The target was a DUF469 domain-containing protein from Cytophagales, and the sequence used may represent a single domain of it.

Target sequence: MKDDKEILFRIEFTRKLTEAEQDVAIDSFIDLLETNGLLWGGGGGLTYIMGGLSHKNDDFFNETKVKNLLLRWVNQTPLAASIDFNIDFSD

The site lay mostly along a helical stretch rich in polar and positively charged side chains, with hydrophobic residues nearby in strand and loop segments. The binder was a nanobody (VHH), numbered here sequentially along its chain rather than by an antibody scheme.

Starting design: QVQLQESGGGLVQPGGSLRLSCAASGSTSSIDEIGWYRQAPGKQRELVAAIDTDGSTDYADSVKGRFTISRDNAKNTVYLQMNSLKPEDTAVYYCTAQSVRLVRAYWGQGTQVTVSS

Predicted complex (target, then binder):
């Protein structure tokens, strides 16, 4: 059994977004991920996004750096309210 | 509590140089990254440069090759050397610090950089 390099996250929006606002926020989030070689497994709704992030190349995965990138995104994004990395998924 | 003290802003001609300083004080042991953002009037705030505790750096494409971020570990101070300044670099520059453990960012008050002939 091989260890997976992944972080889990949940981001809350400040309120329920319109679909247009969600599209803008998700596009921005995806741009961040693509710029940094990150892969997202997960989803969201009009009040949140969540899931796991891994890297296209496991050798480049650094948990603290990925968490810093997400925290930057949350702090720069007016519609984002908070992020939680302590997510308990049944695996 | 983390306090960030910025200095070094000012007025400079195109092609000139400035060095910004950010001194961090207080409960700094949990800080993973210190960096610089800037915001021009009517524009969104953007990342300029960041440096983490391992010394790894990250730069906006628009400043690569012209700006250099560095850290003086003994003084708990981060510097942004800005060379070959252009009018489009005009903005308020904010020092920031982030803690992943505390899930928190701290911001300085900002320092004005104006590049004009």
């Amino acid at each position: 059994m091989k260890d997976d390099k992944e972080i889990l996250f949940r981001i809350e929006f400040t309120r329920k977004l319109t679909e247009a606002e969600q599209d803008v926020a998700i596009d921005s989030f995806i741009d961040l991920l693509e710029t940094n070689g990150l892969l997202w497994g997960g989803g969201g709704g009009l009040t949140y996004i969540m899931g796991g992030l891994s890297h296209k190349n496991d050798d480049f995965f650094n948990e603290t750096k990925v968490k810093n990138l997400l925290l930057r995104w949350v702090n720069q994004t007016p519609l984002a309210a908070s992020i939680d990395f302590n997510i308990d998924f049944s695996d | 509590q983390v306090q960030l003290q910025e200095s070094g802003g000012g007025l400079v001609q195109p092609g000139g140089s400035l060095r910004l300083s950010c001194a961090a004080s207080g409960s700094t042991s949990s800080i993973d990254e210190i960096g610089w953002y800037r915001q021009a009037p009517g524009k969104q705030r953007e990342l300029v440069a960041a440096i983490d505790t391992d010394g790894s750096t990250d730069y906006a494409d628009s400043v690569k090759g012209r700006f250099t971020i560095s850290r003086d570990n003994a003084k708990n101070t981060v510097y942004l050397q800005m060379n070959s300044l252009k009018p489009e670099d005009t903005a308020v520059y904010y020092c920031t610090a982030q803690s992943v453990r505390l899930v928190r960012a701290y911001w300085g008050q900002g320092t004005q950089v104006t590049v004009s002939s």

All structures were modelled, and the binding outcomes are predictions drawn from those models, not measurements.

In the starting complex, the binder's Glu33 and Asp58 formed salt bridges with target Arg72, while its Asp52 and Ser56 engaged target Lys65. From CDR3, Gln98 reached target Asn68, Leu71 and Arg72, Val100 lay against Lys67 and Asn68, and Val103 met Ile83. Binder Asp32, Tyr37 and Leu47 rested on target Thr64, Gln76 and Arg72, respectively. Each mutation was made in the running best and judged against it.

## Trial 1: V103A

V103A, in CDR3, was favored by the calculation and entered the running best. Valine had rested against target Ile83, whereas alanine reached both Ile83 and Phe85. In the binder's framework, Tyr37 gained packing and a hydrogen bond with target Asn75, and Gln44 met target Pro78. The smaller side chain may have let the binder settle closer to this hydrophobic patch.

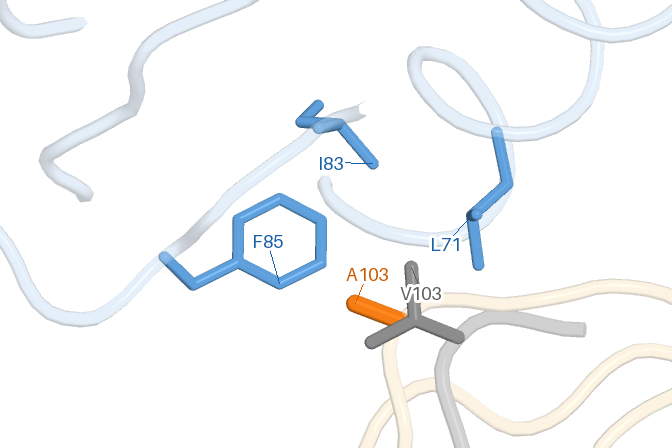
V103A is shown with the old side chain in gray, the new one in orange, and target Leu71, Ile83 and Phe85 in blue. These views use one predicted model apiece and draw its polar contacts as dashes; some don't hold up in repeat predictions, and the text doesn't count them.

## Trial 2: T96V

With T96V, at the base of CDR3, the modelled interaction got much stronger, and the mutation was kept alongside V103A. Threonine had made no lasting contact with the target, and valine only grazed target Asn75, too little to explain so large a gain. Exchanging a hydroxyl for a methyl group preserves the branched shape and may have improved packing beneath the loop.

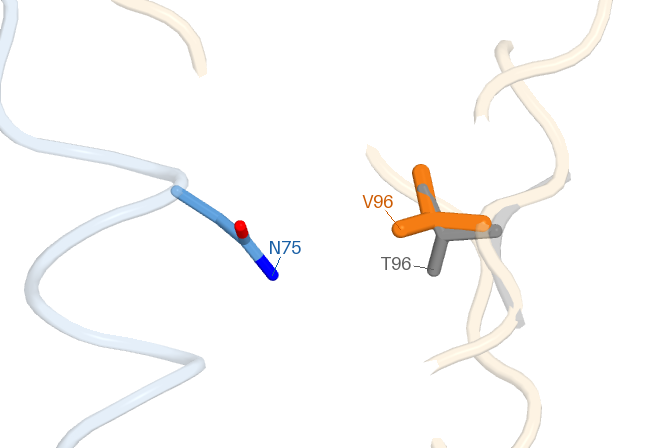
T96V is shown with target Asn75.

## Trial 3: V100Y

The calculation disfavored V100Y in CDR3, so valine stayed. It had lain against target Lys67 and Asn68; tyrosine kept Lys67 but traded Asn68 for Thr64. Binder Gln44 also lost its contact with target Pro78. A compact side chain seemed to fit this part of the helix better than a large ring.

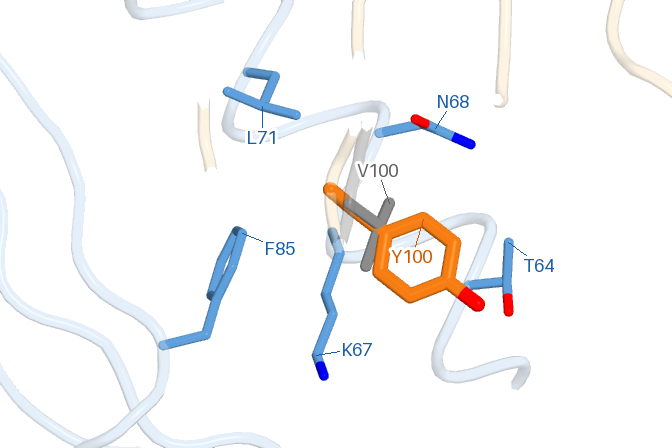
V100Y appears among target Thr64, Lys67, Asn68, Leu71 and Phe85.

## Trial 4: D32Y

D32Y, in CDR1, left the modelled interaction about the same and was not adopted. Aspartate had touched target Thr64, and tyrosine added Asn68. Elsewhere, binder Glu33 gained a hydrogen bond to target Asn68 and binder Val100 reached Thr64, but binder Gln98 lost its bond to the Asn68 backbone. These changes may have offset one another.

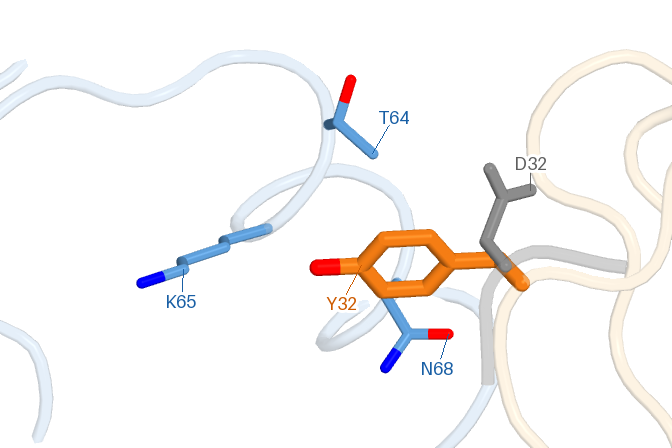
D32Y is drawn with target Thr64, Lys65 and Asn68.

## Trial 5: L102Q

The calculation was essentially indifferent to L102Q, and the running best kept its leucine. Neither side chain made steady contact with the target, which suggests that this CDR3 position lay outside the binding surface and could accept a polar residue.

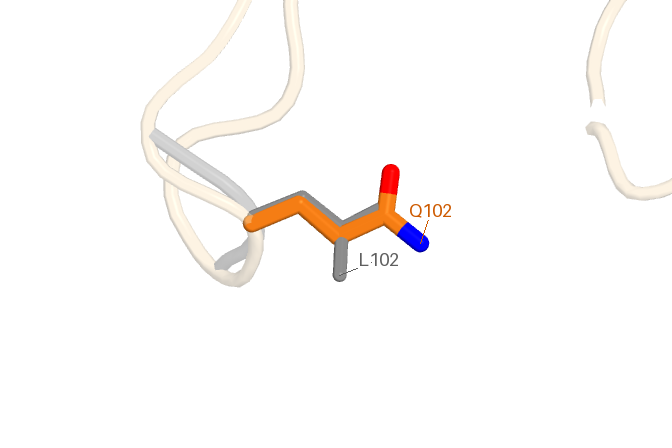
L102Q is shown with no target residue near enough to be drawn.

## Trial 6: A103N

A103N made the modelled interaction much weaker and was rejected. Alanine in this CDR3 position had nestled against target Ile83 and Phe85, and asparagine gave up both for a hydrogen bond to target Asp84. A larger, polar amide was apparently a poor exchange for close hydrophobic packing.

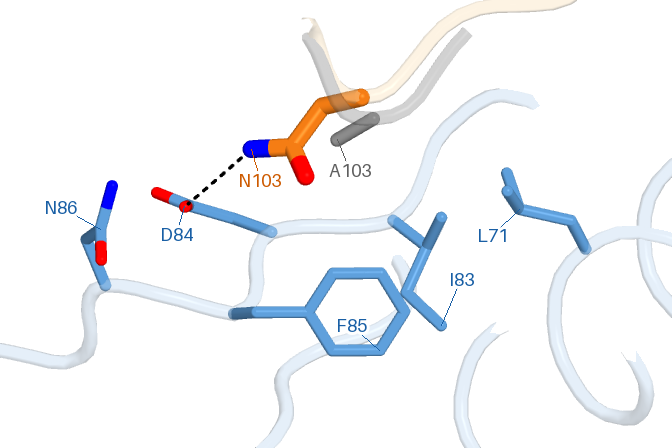
A103N appears with target Leu71, Ile83, Asp84, Phe85 and Asn86.

## Trial 7: D58W

D58W, in CDR2, was neither favored nor disfavored, and aspartate was retained. The aspartate had lain against target Arg72 and formed a salt bridge with it, while tryptophan only brushed that residue. The contacts did not explain why losing the salt bridge cost so little, although an aromatic ring near arginine's positive charge might offer some compensation.

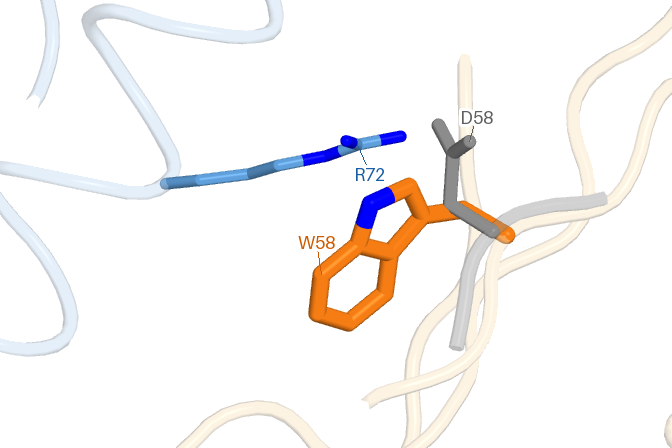
D58W is shown with target Arg72.

## Trial 8: D58L

The modelled interaction got weaker with D58L, which was set aside. Leucine, like tryptophan, made only glancing contact with target Arg72 and could form no salt bridge. This time the binder's framework Leu47 also lost its packing against Arg72. An aliphatic side chain probably had little to offer in place of the charge.

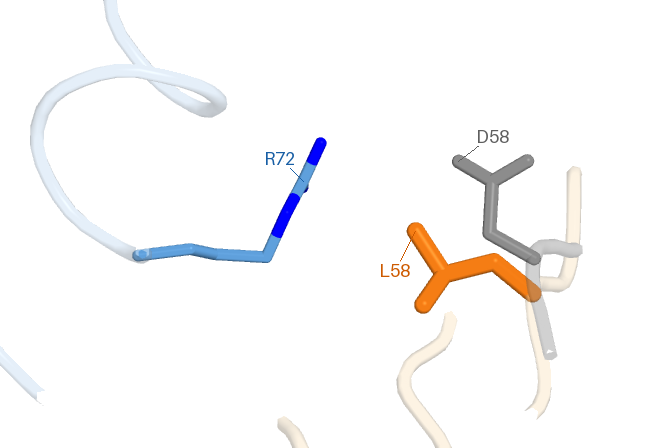
D58L is drawn with target Arg72.

## Trial 9: A105V

A105V, late in CDR3, was disfavored by the calculation and not carried forward. Valine turned alanine's faint touch on target Asn75 into fuller packing, but binder Ala103 lost contact with target Ile83. The added bulk may have pushed the loop partly off the hydrophobic patch, outweighing the local gain.

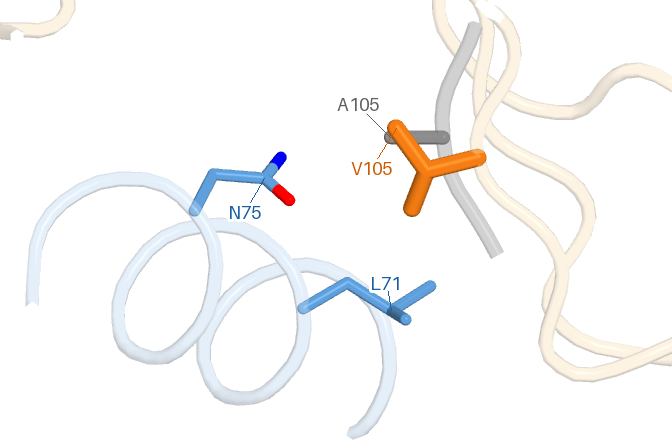
A105V appears with target Leu71 and Asn75.

## Trial 10: D58G

The calculation strongly disfavored D58G, and the running best stood. Glycine lost both the salt bridge and the packing with target Arg72, leaving no steady contact. Taken together, the substitutions at this CDR2 position suggested that a large aromatic ring could make up for the missing charge, leucine did so less well, and having no side chain was worst. Greater backbone flexibility may also have contributed.

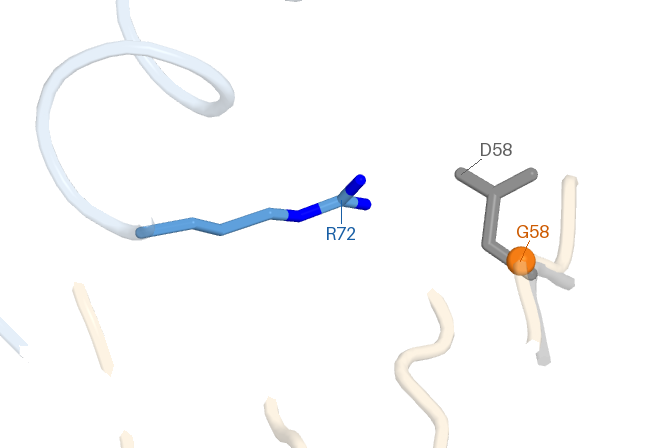
D58G is shown with target Arg72.

## Trial 11: E33A

E33A, in CDR1, was heavily disfavored by the calculation and discarded. Glutamate had leaned on target Asn68 and formed a salt bridge with Arg72. With alanine, the binder could not be placed reliably on the target, so there were no new contacts to compare. The long acidic side chain was probably an anchor for the whole arrangement.

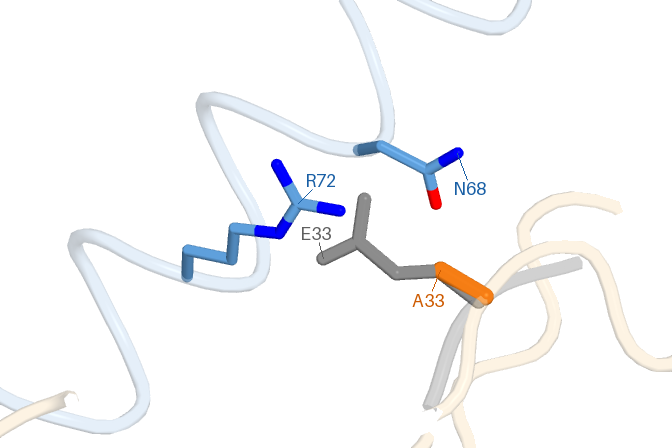
E33A is drawn with target Asn68 and Arg72.

## Trial 12: S56Y

S56Y, in CDR2, brought no appreciable change in the modelled interaction and was not kept. In the running best, serine only skimmed target Lys65, and tyrosine did no more. Tolerance of such different sizes suggested a position at the rim of the interface.

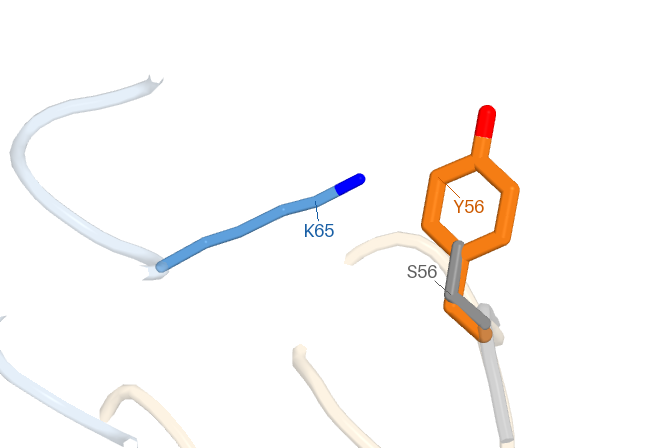
S56Y appears with target Lys65.

## Trial 13: A103V

Restoring the original CDR3 residue with A103V weakened the modelled interaction, so alanine remained. Both side chains contacted target Ile83 and Phe85 in this background, so the contacts alone did not explain the difference. The result agreed with the first trial, now with binder Val96 present, and supported the idea that this spot best accommodated a small side chain.

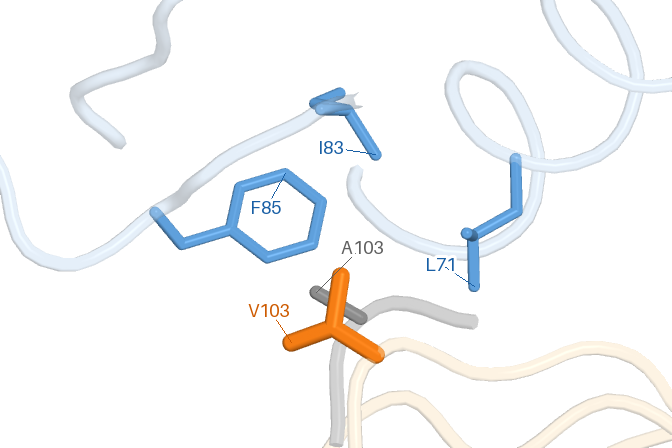
A103V is shown with target Leu71, Ile83 and Phe85.

## Trial 14: Q98Y

With Q98Y in CDR3, the modelled interaction got far weaker, and the mutation was dropped. Glutamine had hydrogen-bonded to target Asn68, including its backbone, and to Asn75, while resting on Leu71. Tyrosine lay against Leu71, Arg72 and Asn75 and still bonded to Asn75, but lost Asn68.

Binder Tyr37 also came away from target Asn75, and binder Gln44 from target Pro78. New hydrogen bonds from binder Glu33 to Asn68 and from binder Trp107 to Asn75 did not compensate. The ring probably disrupted a polar network that suited an amide.

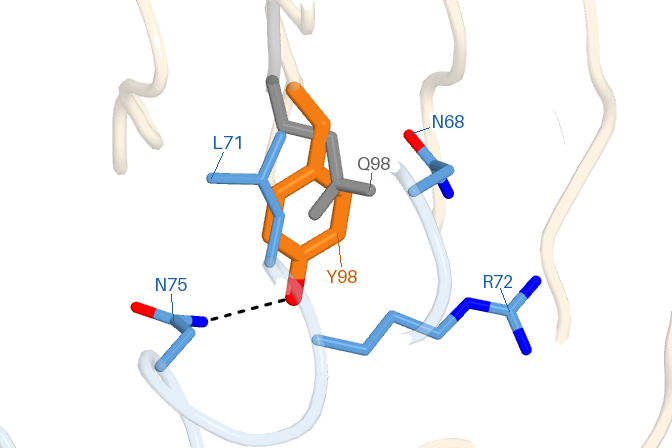
Q98Y is drawn among target Asn68, Leu71, Arg72 and Asn75.

## Trial 15: S99P

S99P, in CDR3, was strongly disfavored by the calculation and was not retained. Serine had made only marginal contact with target Leu71, yet the proline variant yielded no dependable model of the complex. So slight a contact could hardly account for this. Proline restricts the backbone and removes its amide hydrogen, which may have changed the loop's shape.

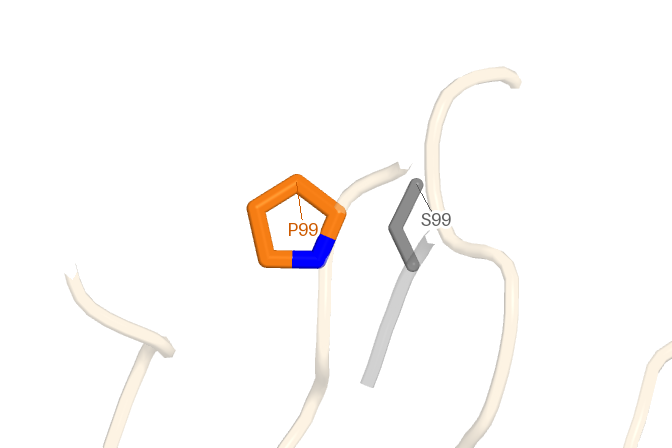
S99P is shown without target residues, as none lay close enough to draw.

## Trial 16: S99G

The calculation also came down heavily against S99G, leaving serine in place. Where serine had lightly touched target Leu71, glycine left the binder's position uncertain. Since proline stiffens a backbone and glycine loosens it, the two results suggested that serine helped hold CDR3 in a suitable conformation, perhaps through its hydroxyl group.

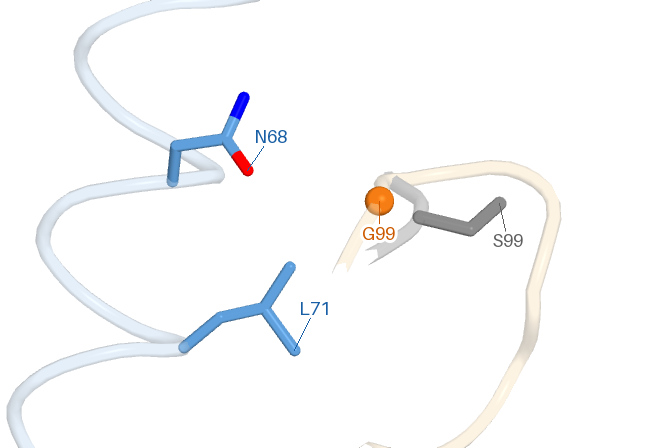
S99G appears with target Asn68 and Leu71.

## Trial 17: Q98N

Q98N made the modelled interaction stronger and joined T96V+V103A in the running best. Asparagine kept glutamine's hydrogen bonds to the side chains of target Asn68 and Asn75 and its packing against Leu71, though not the bond to the Asn68 backbone. Binder Glu33 gained a hydrogen bond to Asn68, and binder Val100 reached target Thr64. Carrying the same amide on a shorter side chain may have drawn CDR3 and its neighbours closer to the helix.

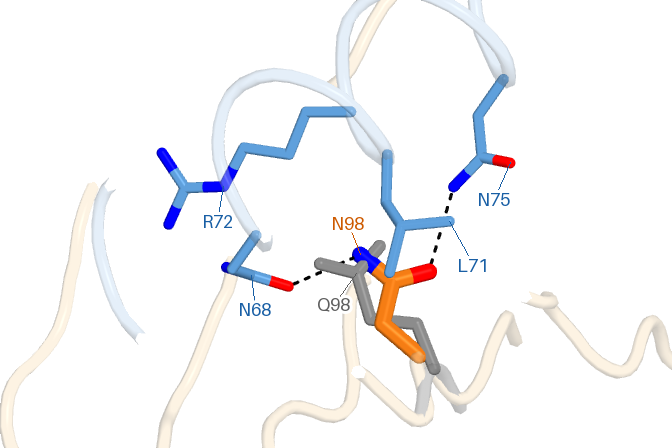
Q98N is shown among target Asn68, Leu71, Arg72 and Asn75.

## Trial 18: N98M

The modelled interaction became much weaker with N98M, so asparagine stayed. Methionine lay against target Leu71, Arg72 and Asn75 but lost the hydrogen bonds to Asn68 and Asn75. In the binder's framework, Tyr37 parted from Asn75 and Leu47 lost its backbone hydrogen bond to target Gln76, although Trp107 gained a bond to Asn75. As with tyrosine, broader packing seemed unable to replace an amide bridging the target's asparagines.

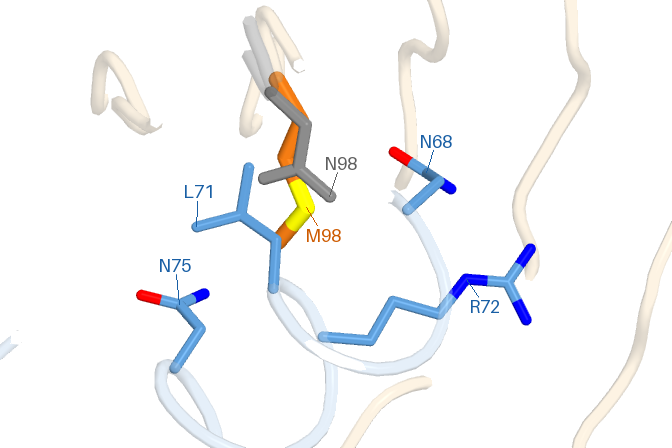
N98M is drawn with target Asn68, Leu71, Arg72 and Asn75.

## The final design

The best design overall was T96V+Q98N+V103A. The calculation favored it by a wide margin over the start, and its interface was predicted with confidence.

Final sequence: QVQLQESGGGLVQPGGSLRLSCAASGSTSSIDEIGWYRQAPGKQRELVAAIDTDGSTDYADSVKGRFTISRDNAKNTVYLQMNSLKPEDTAVYYCVANSVRLARAYWGQGTQVTVSS

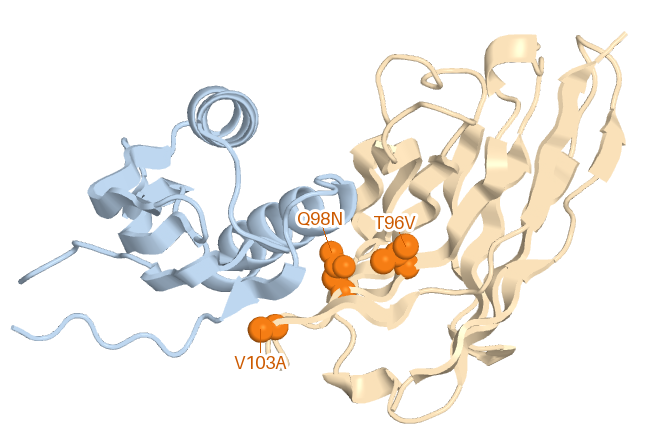
The whole final complex is shown with the target in pale blue, the binder in pale orange, and side chains that differ from the start as orange spheres.

## What the predictions favored

At the centre of the site, the predictions favored an amide at binder position 98, bridging target Asn68 and Asn75 over Leu71, with asparagine preferred to glutamine. Target Arg72 was well served by the binder's acidic Glu33 and Asp58. Tryptophan was tolerated at 58 but brought no gain.

Around this polar core, compact nonpolar side chains did best in CDR3: Ala103 against target Ile83 and Phe85, Val100 against target Thr64, Lys67 and Asn68, and alanine rather than valine at 105. Binder Val96 and Ser99 mattered greatly despite scant contact, possibly by shaping the loop. Binder positions 32, 56 and 102 each accepted the one substitution tried.

The framework also carried part of the modelled interface. Binder Tyr37, Arg45 and Trp107 gathered around target Asn75, Leu47 met target Arg72 and Gln76, and Gln44 lay on target Pro78. None of these was mutated, so their side-chain preferences remained untested.

The predictions argued against shortening binder Glu33 to alanine, placing leucine or glycine at 58, replacing the amide at 98 with tyrosine or methionine, putting proline or glycine at 99, and adding bulk at 100, 103 or 105, especially polar bulk at 103.